# Tuning a nanobody against SH3 domain-binding glutamic acid-rich-like protein 2

The starting design was a 117-residue nanobody (VHH) that sat with its CDR2 and nearby framework against its target, SH3 domain-binding glutamic acid-rich-like protein 2.

Target sequence: MVIRVFIASSSGFVAIKKKQQDVVRFLEANKIEFEEVDITMSEEQRQWMYKNVPPEKKPTQGNPLPPQIFNGDRYCGDYDSFFESKESNTVFSFLGLKPRLASKAEP

Starting nanobody: EVQLVESGGGLVQPGGSLTLSCAASGFTFSSYNMAWYRQAPGKKRELVAFILKDGLPFYMDSVKGRFTISRDNAKNSVYLQMNSLRAEDTAVYYCAANEPGSTSTSWGQGTLVTVSS

Co-folded model of the target and the binder:
Amino acid sequence: MVIRVFIASSSGFVAIKKKQQDVVRFLEANKIEFEEVDITMSEEQRQWMYKNVPPEKKPTQGNPLPPQIFNGDRYCGDYDSFFESKESNTVFSFLGLKPRLASKAEP
Amino acid sequence: EVQLVESGGGLVQPGGSLTLSCAASGFTFSSYNMAWYRQAPGKKRELVAFILKDGLPFYMDSVKGRFTISRDNAKNSVYLQMNSLRAEDTAVYYCAANEPGSTSTSWGQGTLVTVSS
């Protein structure tokens, strides 16, 4: 299973861009394998994202705001959920990954 | 040169409705993503809604169910239908345009919306 981060790379919305970058940078810093899925580049992927966000998380009109985070087909959450998981030190559980020992010591 | 001209702002009572328009020129409108932002007095400019070049709309939580963004590529225009207006919707509303893949944003001059009884 690989982490998937659904983004809209061409939105031009700075706050959305910053949130997308915060997720991506966290995954990179922790050496977590992931892929970016750009909903502006694929109608199929956008429709998949919309269909697979849980009904209680879907907006009443329009589309779920990027970023949206999945592990394979399993919905993890949006940026606010991701941010909360970092603040409560539960981010690996949020991503459906096994907890990691403190491995950020200098080599 | 990208030009964006907003119109339709004004004074409206709480619970009222208003339609903002943005006429665009100087670029291939159908290839751009469009957005509405607003800036209330003493606040930072904030995104309200955006619509991708293929017509796919997105809304911030503060306006979901009340505002509708749309675009008309034949008229090079983007619209914001604002319903159930509240005092906290009082702001200068700005039209914005982004080319896909670009980091630069083009802005209009803004149109004032005042919601007051």

Numbering is sequential along each chain and follows no antibody scheme. In the binder's CDR2, Phe58 rested against target Ile39 and the loop from Asn63 to Pro66. Binder Pro57 touched target Gly62 and hydrogen-bonded through its backbone to Asn63, while binder Tyr59 lay against target Gln61 and Gly62. Binder Leu52 met target Thr40, and binder Leu56 met target Arg46 and Asn63. From the framework, Tyr37 and Leu47 contacted target Phe13, and Met60 contacted target Leu65.

All structures and binding changes here came from a computer model, and none was measured. Each variant was built on the working design, meaning the best so far, and compared with it.

## 1. Phe58 to Ile

The Phe58 to Ile change was predicted to hurt binding. The binder's ring had spanned target Ile39, Asn63, Pro64, Leu65 and Pro66, and with isoleucine the model could not place the nanobody reliably. Isoleucine is also hydrophobic, but its short, branched shape probably could not cover the same surface. Phe58 stayed.

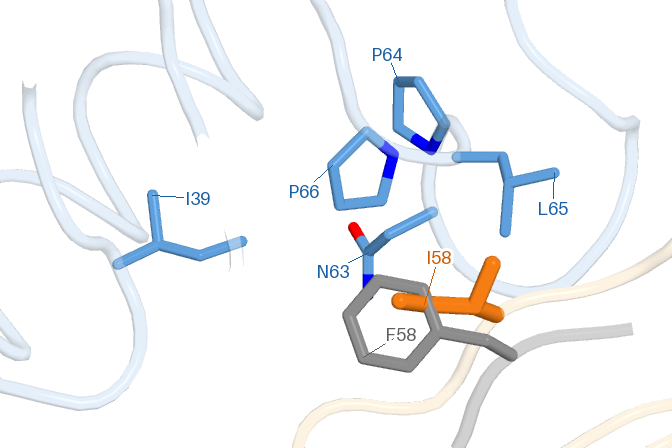
Binder Phe58 to Ile, with the old side chain in gray, the new one in orange, and target Ile39 and Asn63 to Pro66 in blue. The close-ups each come from a single predicted structure, whose polar contacts are dashed; the text counts only contacts that most of the models share.

## 2. Phe50 to Trp

With Phe50 changed to Trp, the variant underperformed the working design in the prediction. Binder Phe50 had only grazed target Leu65, yet enlarging it left no dependable binding pose. The light contact may not have meant there was room for a double ring. The mutation was dropped.

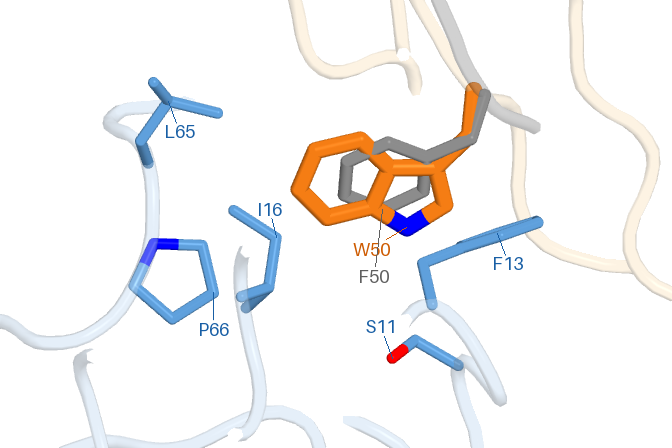
Binder Phe50 to Trp, beside target Ser11, Phe13, Ile16, Leu65 and Pro66.

## 3. Tyr59 to Met

When Tyr59 to Met was introduced, predicted binding improved greatly. Tyrosine had contacted target Gln61 and Gly62, whereas methionine kept only Gln61. The gains came elsewhere: binder Asn33 hydrogen-bonded to the backbone of target Ser11, binder Leu52 settled against that serine, and binder Asn98 reached target Phe13 as framework Leu47 lost it.

Replacing a rigid ring with a flexible chain may have let the nanobody sit better against the target loop carrying Ser11 and Phe13. This variant became the working design.

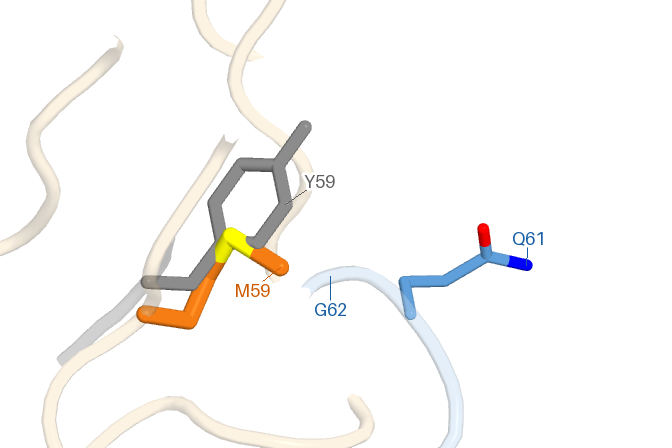
Binder Tyr59 to Met, beside target Gln61 and Gly62.

## 4. Thr105 to Leu

For Thr105 to Leu, the model expected binding to rise sharply. This CDR3 threonine had made no consistent contact, while leucine reached target Phe13. A longer, nonpolar side chain suits an aromatic neighbor, and burying more of that ring plausibly explains the gain. Binder Asn98 also gained a hydrogen bond to the backbone of target Gly12, while binder Asn33 lost its bond to Ser11. Leu105 was carried forward with Met59.

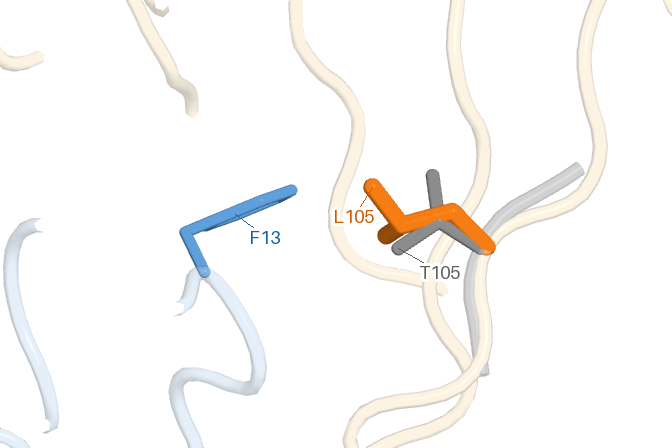
Binder Thr105 to Leu, beside target Phe13.

## 5. Asn33 to His, Met59 to Tyr, Thr103 to Lys

Together, Asn33 to His, Met59 to Tyr and Thr103 to Lys hurt predicted binding badly. Binder Asn33 had bonded to the backbone of target Ser10 and touched Phe13, but histidine bonded to the backbone of Thr40. Binder Tyr59 regained target Gly62, and position 103 traded its contact with target Lys17 for a backbone hydrogen bond to Ser11.

The whole nanobody shifted, pulling its Ala35 off target Phe13 and its Met60 off target Ile16, and bringing its Asp54 near the similarly charged target Glu43. Repulsion between the new lysine and target Lys17 may have contributed, though no mutation was isolated. None was kept.

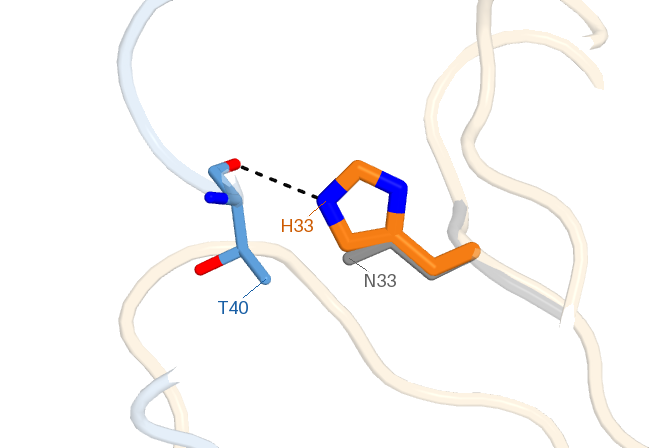
Binder Asn33 to His near target Thr40, with the old binder laid onto the new pose.

## 6. Phe58 to Leu

The Phe58 to Leu variant fell far short of the working design in predicted binding. The model found no convincing pose once the ring against target Ile39 and Asn63 to Pro66 was gone. As with isoleucine, hydrophobicity alone seemed insufficient for a patch that may need a broad, flat partner.

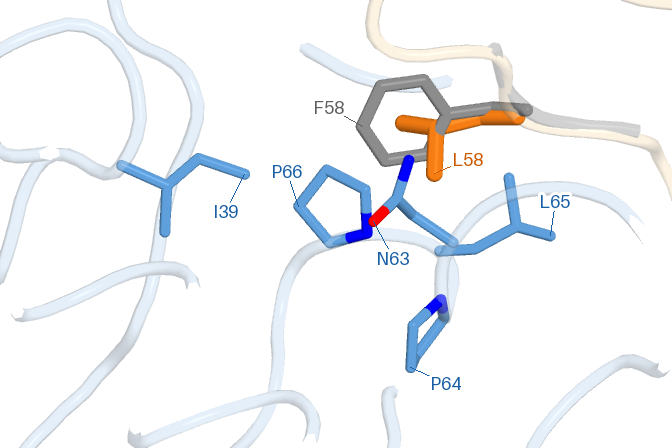
Binder Phe58 to Leu, laid onto the earlier design's pose, with target Ile39 and Asn63 to Pro66.

## 7. Leu52 to Asn, Phe58 to Asn, Gly101 to Ser

When Leu52 to Asn, Phe58 to Asn and Gly101 to Ser were introduced, modelled binding weakened greatly. Binder Leu52 had brushed target Ala8, Ser11 and Thr40, and binder Gly101 had brushed Ser10. The variant's placement was too uncertain to assign new contacts. Exchanging the well-packed Phe58 for a small polar amide was the likeliest cause, given the earlier single mutations, but the other two could have contributed.

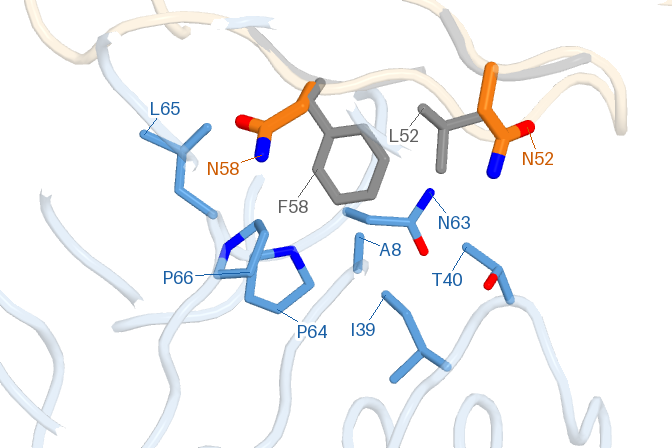
Binder Phe58 to Asn and Leu52 to Asn, laid onto the earlier design's pose, with target Ala8, Ile39, Thr40 and Asn63 to Pro66.

## 8. Phe50 to Thr, Pro100 to Leu, Thr103 to Ser

For Phe50 to Thr, Pro100 to Leu and Thr103 to Ser, the model expected binding to fall steeply, and it produced no reliable pose. In the working design, binder Phe50 now nestled against target Phe13, Ile16 and Leu65. Binder Pro100 skimmed target Ser10, and Thr103 leaned on target Lys17. Threonine may have underfilled the hydrophobic cluster, and losing proline may have loosened CDR3, but these effects could not be separated.

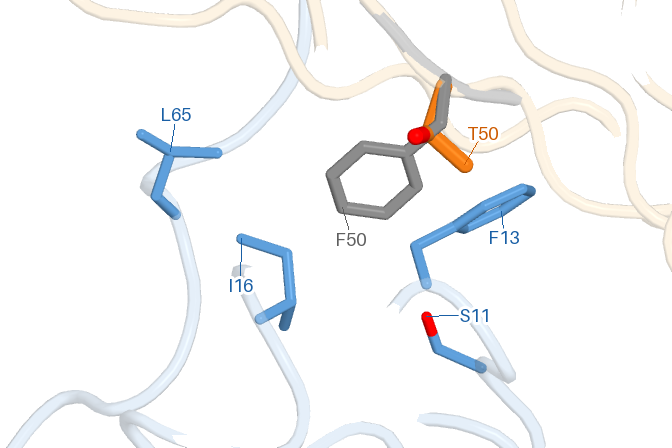
Binder Phe50 to Thr, laid onto the earlier design's pose, with target Ser11, Phe13, Ile16 and Leu65.

## 9. Asn98 to Gln

The Asn98 to Gln change hurt computed binding. Both amides hydrogen-bonded to the backbone of target Gly12 and lay against Gly12 and Phe13, so the contacts did not explain the difference. Glutamine's extra methylene might cost more to hold in place. The working design kept Asn98.

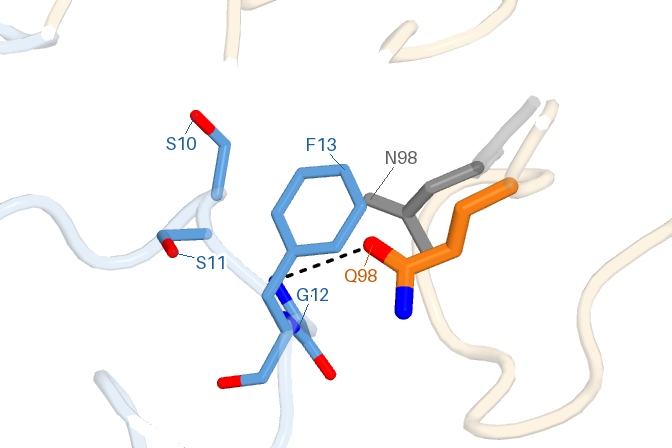
Binder Asn98 to Gln, beside target Ser10, Ser11, Gly12 and Phe13.

## 10. Leu56 to Gln, Gly101 to Arg, Ser102 to Asp

The set of Leu56 to Gln, Gly101 to Arg and Ser102 to Asp was predicted to underperform the working design by a wide margin. Binder Gln56 kept leucine's contact with target Arg46 and added hydrogen bonds to Arg46 and Asn63. In CDR3, Arg101 lost glycine's faint contact with target Ser10, while Asp102 grazed target Gly12 as serine had.

The contacts offered no clear cause. New hydrogen bonds need not be a net gain, since polar groups must give up water to form them.

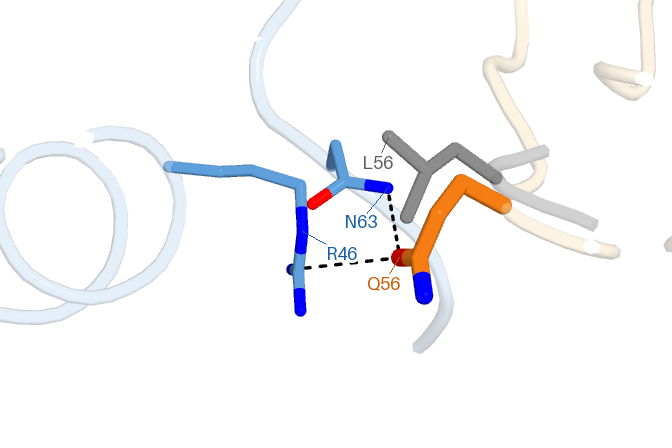
Binder Leu56 to Gln, beside target Arg46 and Asn63.

## 11. Asn33 to Leu, Phe58 to His, Ser102 to Tyr

Introducing Asn33 to Leu, Phe58 to His and Ser102 to Tyr made predicted binding much weaker, with no trustworthy pose. Leucine's side chain cannot reproduce binder Asn33's hydrogen bond to the target Ser10 backbone. Histidine offered a smaller, more polar ring to the patch around target Leu65, and tyrosine added bulk near target Gly12. Any of these could have mattered.

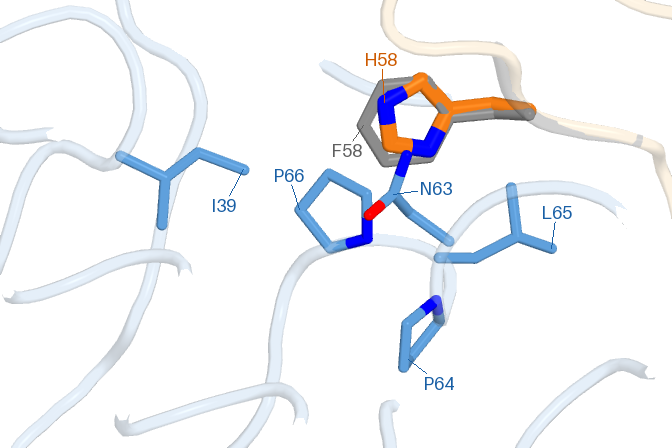
Binder Phe58 to His, laid onto the earlier design's pose, with target Ile39 and Asn63 to Pro66.

## 12. Phe50 to Tyr, Met59 to Tyr, Gly101 to Leu

For Phe50 to Tyr, Met59 to Tyr and Gly101 to Leu, the model expected a large fall in binding and could not settle on a placement. The set added a hydroxyl where binder Phe50 met the nonpolar target Phe13, Ile16 and Leu65. It also undid the helpful methionine beside target Gln61 and replaced a flexible glycine near target Ser10. Each was a plausible liability.

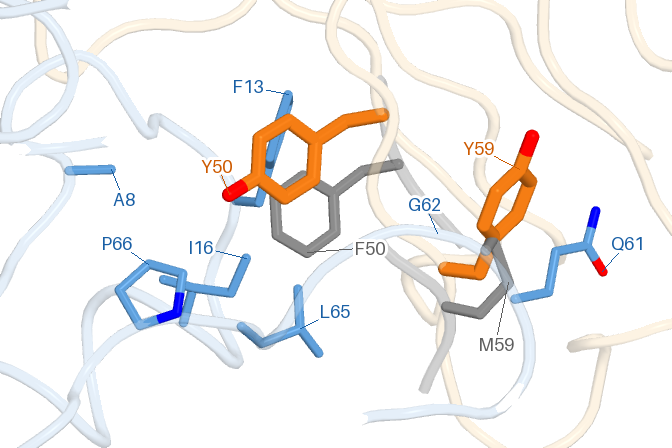
Binder Phe50 to Tyr and Met59 to Tyr, with target residues including Phe13, Ile16, Gln61, Gly62 and Leu65.

## 13. Pro57 to Arg, Ser102 to Thr, Thr103 to Asp

The combination of Pro57 to Arg, Ser102 to Thr and Thr103 to Asp helped predicted binding. Binder Arg57 preserved proline's contact with target Gly62 and its backbone hydrogen bonds to Asn63, and added a bond to Gln61. Where binder Thr103 had simply rested on target Lys17, aspartate formed a salt bridge with it and touched Val14. Binder position 102 still only skimmed target Gly12.

Elsewhere, binder Asn33 regained its bond to the target Ser11 backbone, and binder Asn98 lost its bond to Gly12. The charge pair and arginine's long polar reach both made chemical sense, but neither could be credited alone. All three mutations entered the working design.

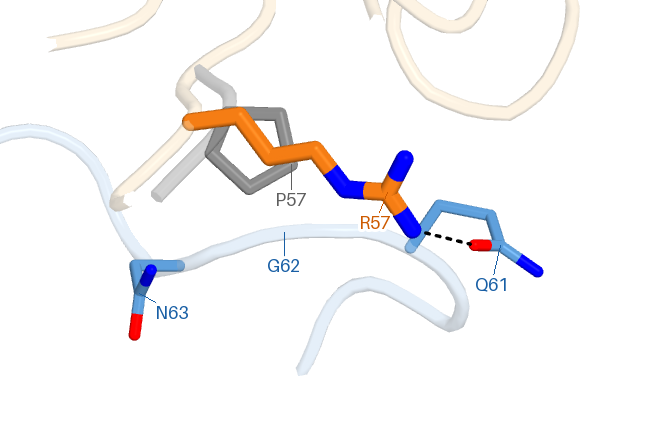
Binder Pro57 to Arg, beside target Gln61, Gly62 and Asn63.

## 14. Phe58 to Tyr

With Phe58 changed to Tyr, the variant trailed far behind the working design in predicted binding. One added hydroxyl was enough to leave the pose unresolved. The site formed by target Ile39 and Asn63 to Pro66 may have lacked either the space or a hydrogen-bond partner for it.

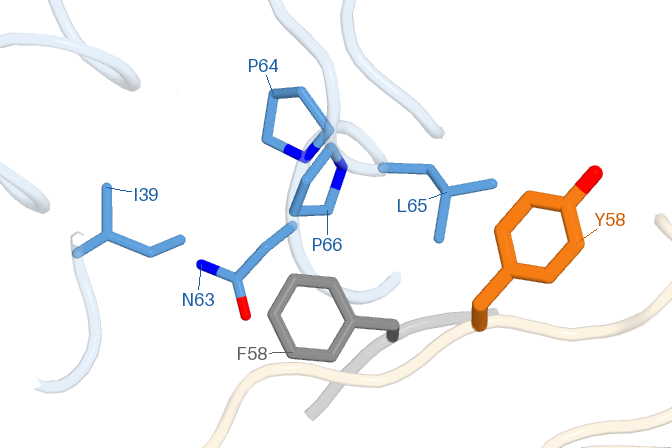
Binder Phe58 to Tyr, beside target Ile39 and Asn63 to Pro66.

## 15. Phe50 to Met

When Phe50 to Met was introduced, computed binding weakened substantially. Methionine held on to target Phe13 and Ile16 but lost Leu65. Binder Asn33 and Leu52 also lost their interactions with target Ser11, and binder Arg57 lost its bond to target Gln61. The phenyl ring appeared to bridge the Phe13 and Leu65 sides of the site, perhaps steadying contacts on both. Phe50 stayed.

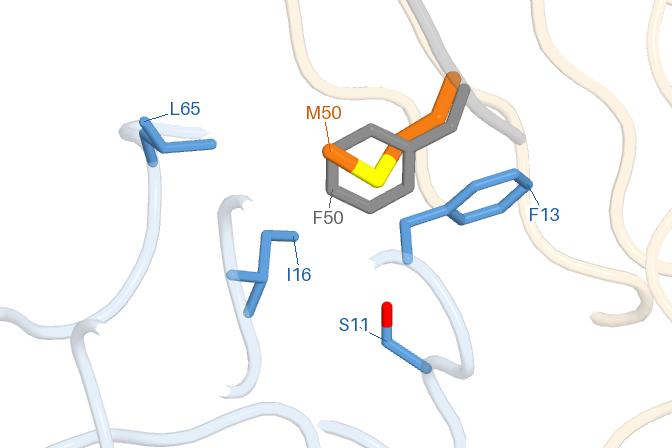
Binder Phe50 to Met, beside target Ser11, Phe13, Ile16 and Leu65.

## 16. Asp103 to Trp

For Asp103 to Trp, the model expected binding to drop sharply. Tryptophan spread across target Gly12, Phe13, Val14 and Lys17, but gave up aspartate's salt bridge to Lys17. Broader contact did not compensate, which suggested that this position was better served by a compact, complementary charge than by bulk.

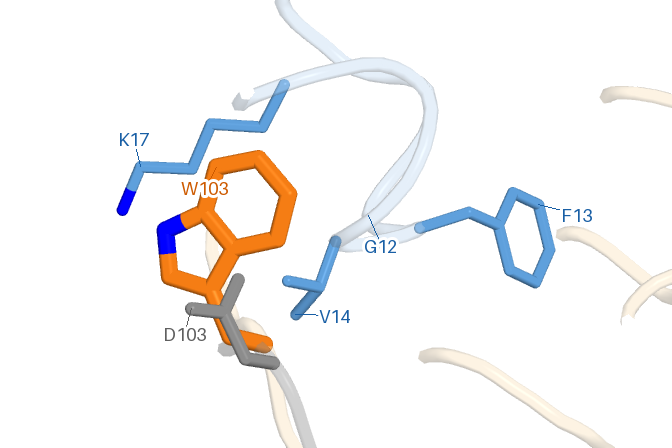
Binder Asp103 to Trp, beside target Gly12, Phe13, Val14 and Lys17.

## 17. Asp54 to Tyr

The Asp54 to Tyr change was predicted to hurt binding severely. Aspartate had hardly reached target Thr40, whereas tyrosine lay against it, and binder Thr102 gained a backbone hydrogen bond to target Ser11. However, binder Asn33 lost its bonds to the backbone of target Ser10 and Ser11, and binder Leu52 came off Ser11. Accommodating the ring may have disturbed a more valuable fit along that loop.

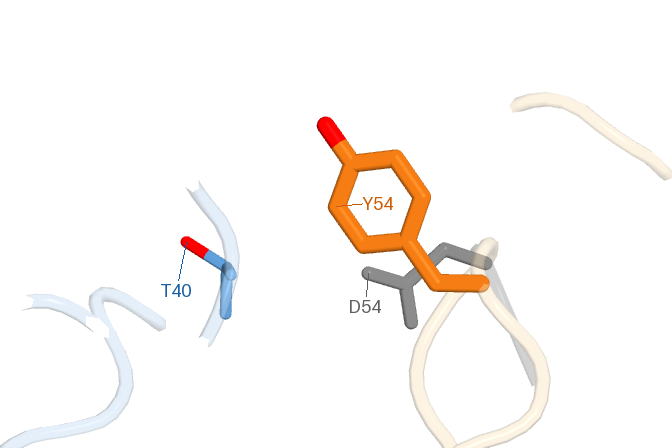
Binder Asp54 to Tyr, beside target Thr40.

## 18. Asn33 to Asp, Asp54 to Lys, Met59 to Tyr

The set of Asn33 to Asp, Asp54 to Lys and Met59 to Tyr greatly underperformed the working design in the model, which gave no credible pose. Aspartate lacks the amide donor that binder Asn33 probably offered to the backbone of target Ser10 and Ser11. The set also reversed a charge near target Thr40 and restored tyrosine beside target Gln61, so the cause remained ambiguous.

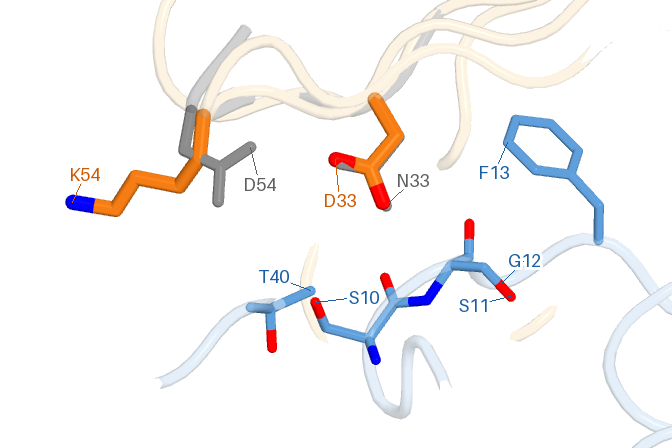
Binder Asn33 to Asp and Asp54 to Lys, laid onto the earlier design's pose, with target Ser10 to Phe13 and Thr40.

## 19. Phe58 to Arg

Introducing Phe58 to Arg greatly weakened predicted binding and left the nanobody's position uncertain. A long, charged side chain was probably a poor match for the largely nonpolar surface of target Ile39, Pro64, Leu65 and Pro66 that phenylalanine had covered. The mutation was discarded.

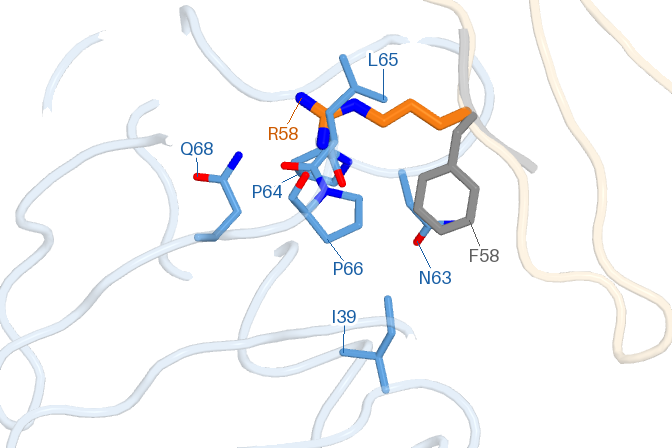
Binder Phe58 to Arg, laid onto the earlier design's pose, with target Ile39, Asn63 to Pro66 and Gln68.

## The best design

Variant 13 was the best overall, carrying Pro57 to Arg, Tyr59 to Met, Ser102 to Thr, Thr103 to Asp and Thr105 to Leu. Its interface was modelled with confidence, and its predicted binding was far better than the starting design's.

Final nanobody: EVQLVESGGGLVQPGGSLTLSCAASGFTFSSYNMAWYRQAPGKKRELVAFILKDGLRFMMDSVKGRFTISRDNAKNSVYLQMNSLRAEDTAVYYCAANEPGTDSLSWGQGTLVTVSS

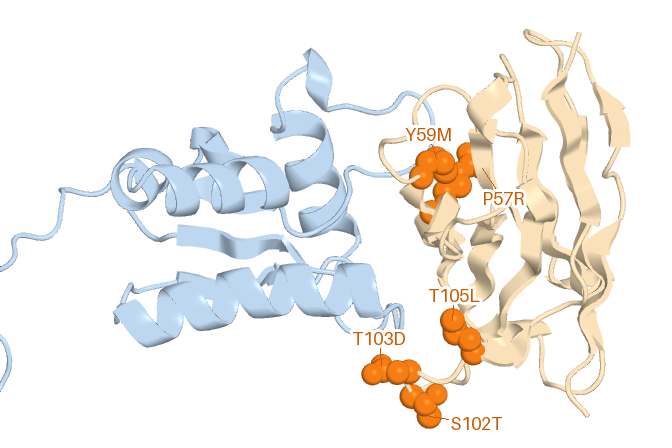
The whole final complex, with the target in pale blue, the binder in pale orange, and side chains that differ from the start as orange spheres.

## What this target wants from a binder

The predictions favor a core of two binder phenylalanines: Phe58 against target Ile39 and Asn63 to Pro66, and Phe50 bridging target Phe13, Ile16 and Leu65. Every variant that replaced either fared worse, even with another aromatic residue.

Around target Phe13, they favor a nonpolar leucine at binder position 105 and a short amide at 98. Binder Asn33, which bonded to the backbone of target Ser10 and Ser11, also looks worth keeping, though it was only changed alongside other residues.

Beside target Gln61, the model prefers flexible methionine to tyrosine at binder position 59. It also favors a design with Arg57 bonding to target Gln61 and Asp103 pairing with target Lys17, although those arrived together with Thr102.

The predictions argue against bulky aromatics at binder positions 54 and 103, and against adding contacts at the expense of the Lys17 salt bridge or the fit along the target's Ser10 to Phe13 loop.